# Designing a minibinder against a PPOX class F420-dependent enzyme

The target is a PPOX class F420-dependent enzyme from Mycobacteriaceae.

Target sequence: MRLNQAARQVIGEGVNATLVTLSPKGNPQVSAVWVGLEETPRGDELVTGHLKEHVKVKNMRQQSLVVVGIFDPNPDHWEGVVRPFLRLTGTATVEEADIVELERKLAKAVGNPEIDWPPSGYENGYLTRIHIDKVGGMGPWDAGPGTRMTDIVHDR

Starting binder: MLSKAERLQKMAKAAAVFQRILPEIERVMKEAGDENFVIPPDYSYNIRGIDLDNEEVQKQLFLEILDELVKAR

Structure prediction before any mutation:
Amino acid sequence: MRLNQAARQVIGEGVNATLVTLSPKGNPQVSAVWVGLEETPRGDELVTGHLKEHVKVKNMRQQSLVVVGIFDPNPDHWEGVVRPFLRLTGTATVEEADIVELERKLAKAVGNPEIDWPPSGYENGYLTRIHIDKVGGMGPWDAGPGTRMTDIVHDR
Amino acid sequence: MLSKAERLQKMAKAAAVFQRILPEIERVMKEAGDENFVIPPDYSYNIRGIDLDNEEVQKQLFLEILDELVKAR
């Protein structure tokens, strides 16, 4: 599916997220990830990278069903109200790939320019694409395509 | 046997709980003097047989993860 403008605003150029995968026995494993959003002809996809073949990578290769949770990182969207939470159900694919440029872009986008990420030598990392199947959570995520989060005047 | 819908509900609850916990741990670490601390983007936690609807379980989970991340520094 394709996300509306409000959900796109939450993700921006990259955002902190929780990724939930299922072990072979069906138990959830929760991971901290940074995710980006890509538009494709088949719909929107989340993208994230991994430095090695972690358990979450093995889980997604065995069972592609995932849930991604994203709290809106901008406090100006929810001052005095319940914080928006974007929940995405998706289908993951994993491939070995050079993830250095993705990881640099994501690190910058989440506001950690002082962090030296990724470490050198990860040209053979793992790229996860998550085709977005369903949207939920708390927010205007299922409203019309042009629906936006309320803009707030930014002051430095 | 859990249905797909029941698995999705468990996964959704796990996502929400950890999205509350992890930023709070990051804040606590920064306030304690590690101002450049971030949750590693490869951090993972295996959920086995815990009731994420229980507030005391969530508090114990917070403390467990905090301790783990302090030791990993």

Every structure and binding outcome here comes from computation rather than experiment.

## The first helix, the strand and its flanking loops

Does M11→L + R48→Y weaken or strengthen the binder's grip? Neither: the predicted grip is essentially unchanged, and the starting design remains the running best. Like methionine, leucine at this helix position rests against the target's hydrophobic V20, L22, L65, V66 and V67, and it also reaches T21. In the binder's loop, R48 only grazes target N27, and tyrosine finds no lasting partner.

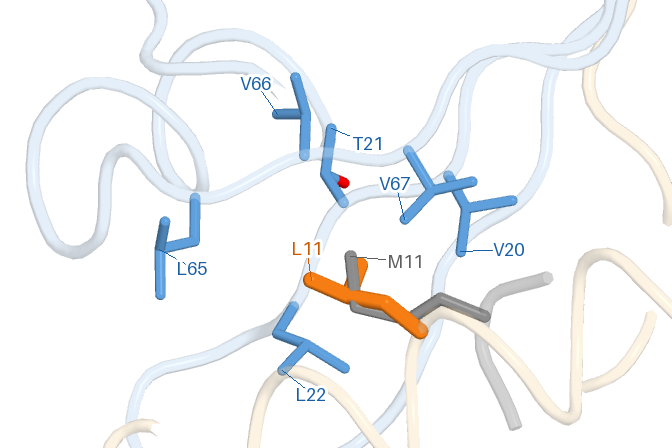
M11→L beside target V20, L22 and L65, with the old side chain gray, the new one orange and target residues blue. Here and below, any dashes link polar atoms that lie close in one sampled model; a bond that most other predictions lack is treated as absent in the text.

How would D42→E + Y45→V, both in the binder's strand, change the interaction? It would weaken it, by prediction. The longer glutamate hydrogen-bonds to target H54, and valine keeps the backbone pairing with target V30, but binder R20 loses target F71. Neither replacement can be blamed separately.

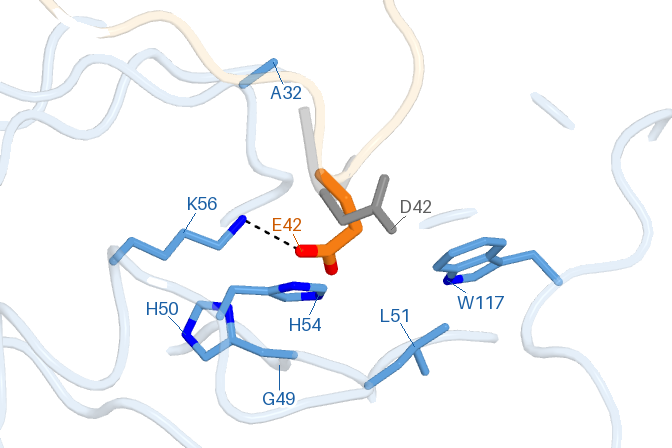
D42→E near target H50, H54 and K56.

How would R7→Y + I47→Y change the binder's engagement? It weakens predicted engagement. On the helix, Y7 keeps target L22 and adds G26. In the loop, Y47 still touches target P28 but loses isoleucine's backbone hydrogen bond to it, along with the packing against V30. The ring may fit poorly there, though the paired replacements leave this uncertain.

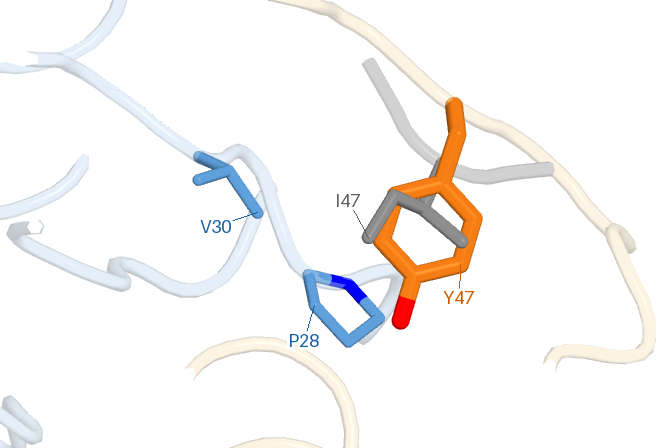
I47→Y with target P28 and V30.

Is P41→H a neutral change as far as binding goes? No, it is predicted to be beneficial, and this variant becomes the running best. Histidine lies against target W34 and W117, as proline does. The gains appear nearby: binder V38 meets target P113, while binder D42 pairs with the backbone of target A32 and forms a salt bridge with K56. Removing proline's constraint may let the loop and strand settle more favorably.

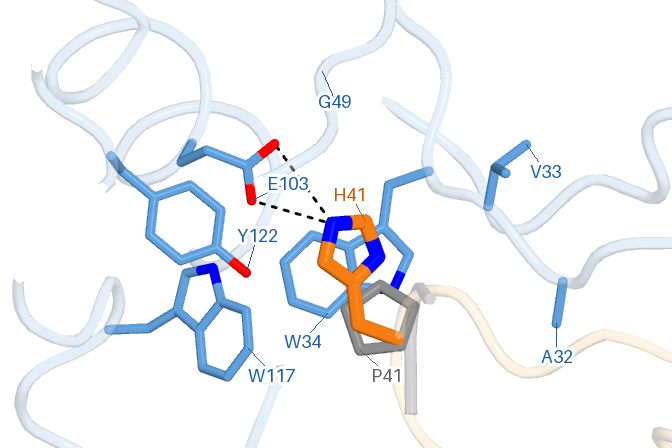
P41→H near target W34 and W117.

Does Y45→L loosen or tighten the grip? It loosens the predicted grip greatly. The strand's backbone still pairs with target V30, and binder S44 even regains contact with target S31, so the contacts do not explain the drop.

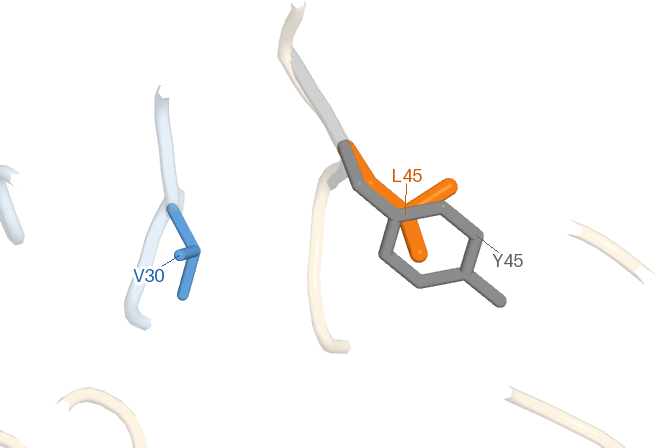
Y45→L beside target V30.

What would D42→M do to the interaction? It is expected to weaken it. In the running best, aspartate bonds with target A32 and H50 and pairs its charge with K56. Methionine merely rests against H54, and binder V38 loses target P113. An uncharged side chain probably suits this polar pocket less well.

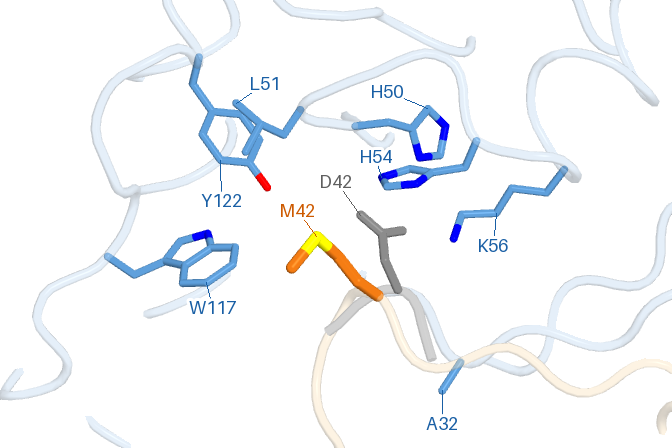
D42→M among target A32, H50, H54 and K56.

How would I39→L affect engagement? It weakens it in the model. This loop residue moves from brushing target A32 to packing against it, but binder A16, V38 and I47 lose target F85, P113 and V30, respectively. Moving the side chain's branch point may shift how the whole binder sits.

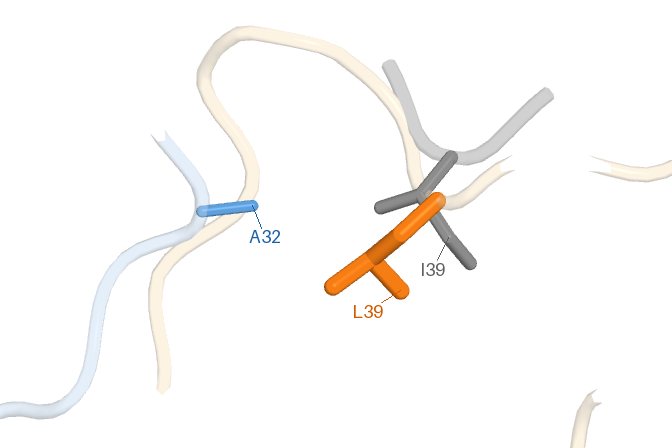
I39→L next to target A32.

## Along the helix and across to the strand

Is Q19→E + Y45→K neutral for binding? No, the prediction is that it is detrimental. Glutamate on the helix forms a salt bridge with target R87 and keeps F71 and F85, but gives up glutamine's hydrogen bonds to T18 and its packing on G69 and I70. K45 retains the backbone pairing with target V30. The new charge pair may not repay what is lost, although neither replacement is isolated here.

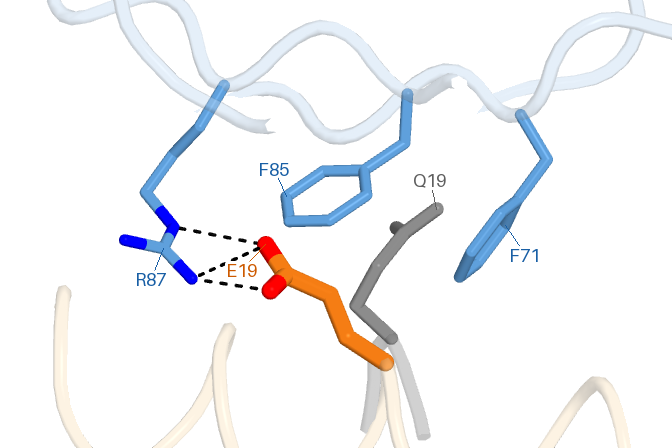
Q19→E with target F71, F85 and R87, the old binder laid onto the new pose.

Will L8→I + P40→D weaken or strengthen the grip? The computed grip weakens. On the helix, I8 keeps target L65 and adds T89, while loop position 40 only skims target A32 with either residue. Binder D42, however, loses its backbone bond to A32. A disturbed entry into the strand could be responsible, as could isoleucine's poorer fit to a helix.

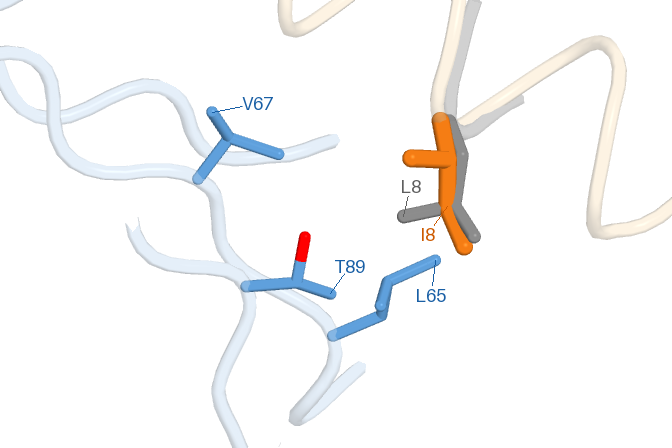
L8→I near target L65, V67 and T89.

How would R7→A change the interaction? It likely wouldn't change the predicted binding, and the running best stands. Alanine nearly loses touch with target L22, so arginine's packing there seems to contribute little.

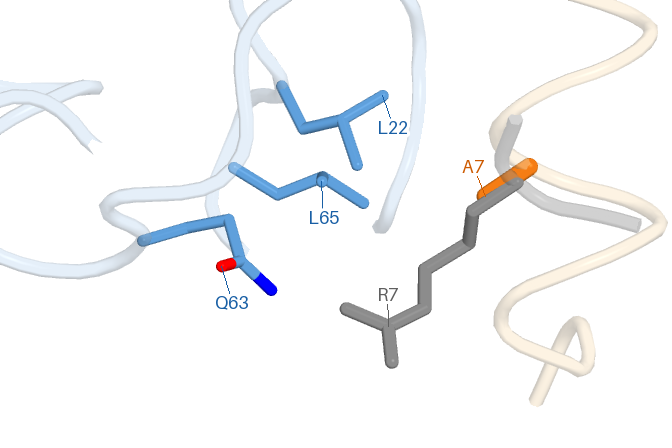
R7→A near target L22, Q63 and L65.

What does R7→Q + A16→Y do to engagement? It strengthens predicted engagement, and both replacements are carried forward. Q7 keeps target L22 and hydrogen-bonds to the backbone of G26. Further along the helix, alanine touches only target F85, whereas tyrosine spans F71, F85 and M138. An aromatic ring plausibly suits that hydrophobic patch, but the two replacements share the credit.

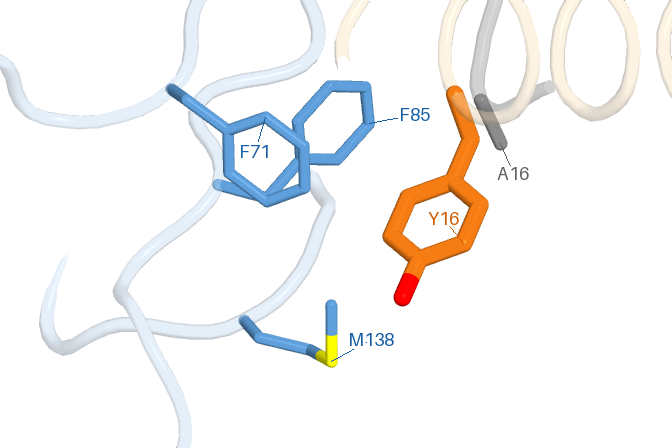
A16→Y against target F71, F85 and M138.

Is L22→K, on the binder's helix, a neutral change? No, it is modelled as beneficial and joins the running best. Leucine hardly reaches target T18 and A32. Lysine lays its carbon chain against A32 and hydrogen-bonds to the backbone of A17, while binder F18 gains packing on target T18, S31 and A32. A long side chain with a polar tip appears to suit this spot.

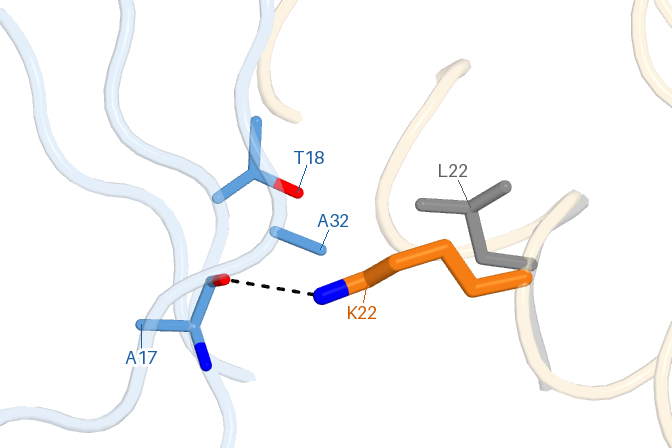
L22→K with target A17, T18 and A32.

Does Y45→K alone weaken or strengthen the grip? Neither, by prediction, so tyrosine stays. The backbone pairing with target V30 persists. An aromatic ring is apparently not essential in this design, and why leucine fares so badly in the earlier one remains unclear.

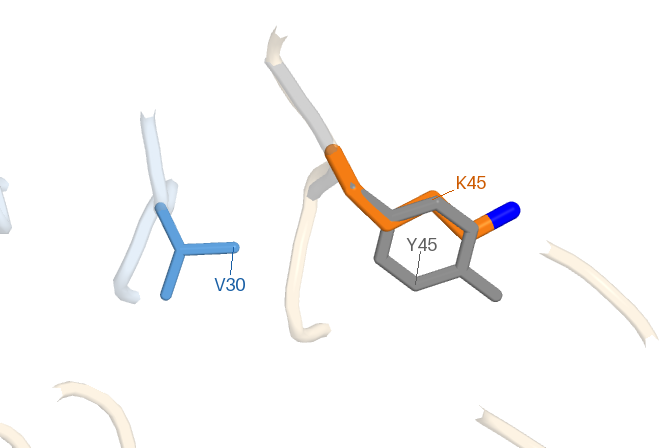
Y45→K beside target V30.

## The helix face against the target's strands

How would A15→Y alter the interaction? It would sharply weaken the predicted binding. Alanine sits lightly among target T18, V20, V67, G69 and F85. Tyrosine packs against T18, G69 and F85, but binder Q7 loses its bond to target G26, and binder A12 and Y16 lose target R87 and F71. The ring probably wedges the helix out of its preferred position.

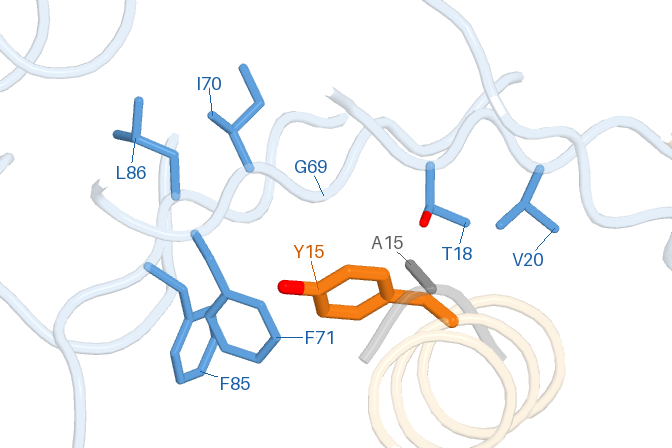
A15→Y among target T18, V20, G69 and F85.

How would Q19→E + R48→K change engagement? It leaves predicted engagement about the same, and neither replacement is kept. This time glutamate holds glutamine's packing and still bonds to target T18, trading a hydrogen bond to the backbone of N16 for one to that of F71. K48 has no stable partner, where arginine only brushes target N27.

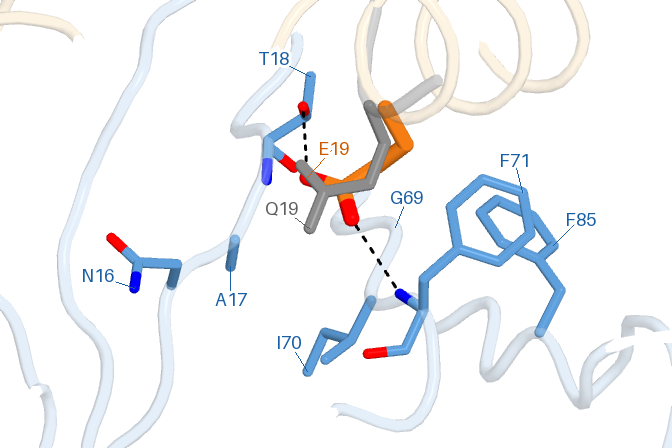
Q19→E among target N16, T18, F71 and F85.

Is M11→P + A14→E neutral as far as binding goes? No, it is predicted to be severely detrimental, and the binder can no longer be placed with confidence. In the running best, M11 covers the hydrophobic patch around target V20 and L65, and A14 lies close to target V20 and V30. Proline may break the helix, and glutamate may put a charge against nonpolar surface, but their effects cannot be separated.

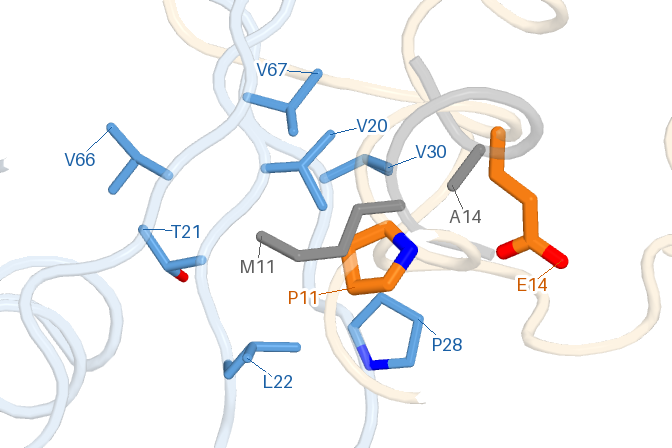
M11→P + A14→E near target V20, L22 and V30, the variant laid onto the earlier design's pose.

Does Q19→E by itself weaken or strengthen the grip? Neither: the modelled grip is essentially unchanged, and glutamine stays. Glutamate again bonds to target T18 and the backbone of F71, while binder K22 and S44 gain hydrogen bonds to target T18 and K56. Since Q19→E and Y45→K are each tolerated in this design, their earlier loss may reflect the combination or the different surrounding residues.

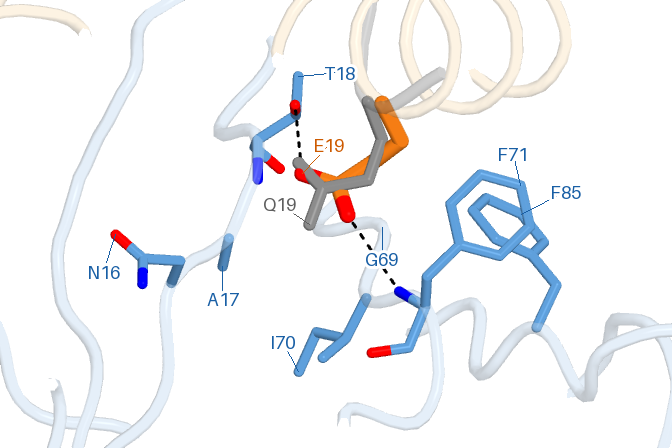
Q19→E beside target A17, T18, G69 and F71.

## The whole interface

The best design overall carries R7→Q + A16→Y + L22→K + P41→H. It is predicted to bind far better than the starting design, with a confidently modelled interface.

Final binder: MLSKAEQLQKMAKAAYVFQRIKPEIERVMKEAGDENFVIPHDYSYNIRGIDLDNEEVQKQLFLEILDELVKAR

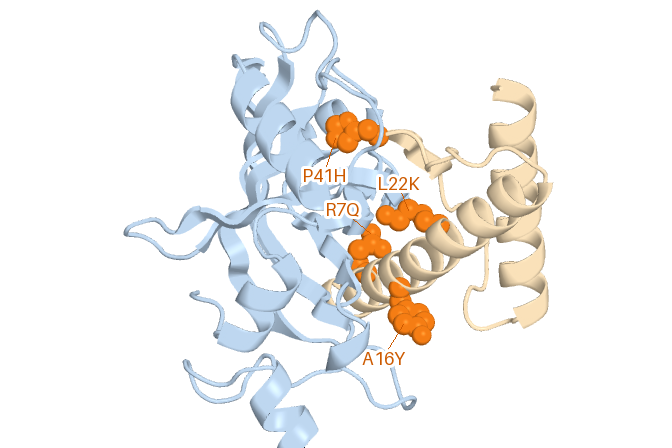
The final complex, with the target pale blue, the binder pale orange and side chains that differ from the start as orange spheres.

The predictions favor a helix laid against the target's strands, together with a binder strand that pairs with the target's backbone. On the helix, they favor methionine or perhaps leucine at 11, facing target V20, L22 and L65, and a small residue at 15. Tyrosine at 16 covers target F71, F85 and M138, though its benefit is seen only together with Q7. Position 19 accepts glutamine or, in the best design, glutamate, either one bonding to target T18. Lysine is preferred to leucine at 22, where it reaches the backbone of target A17.

Around the strand, the predictions favor isoleucine at 39, histidine at 41 against target W34 and W117, and aspartate at 42 beside target H50 and K56. Binder Y43, Y45 and I47 supply backbone bonds to target A32, V30 and P28, with lysine also tolerated at 45. Positions 7 and 48 seem less demanding.

The predictions most strongly disfavor tyrosine at 15, leucine at 45, and proline at 11 combined with glutamate at 14. They also disfavor methionine at 42 and leucine at 39. Against this target, a new contact appears to be worth little if it unseats the helix or the strand.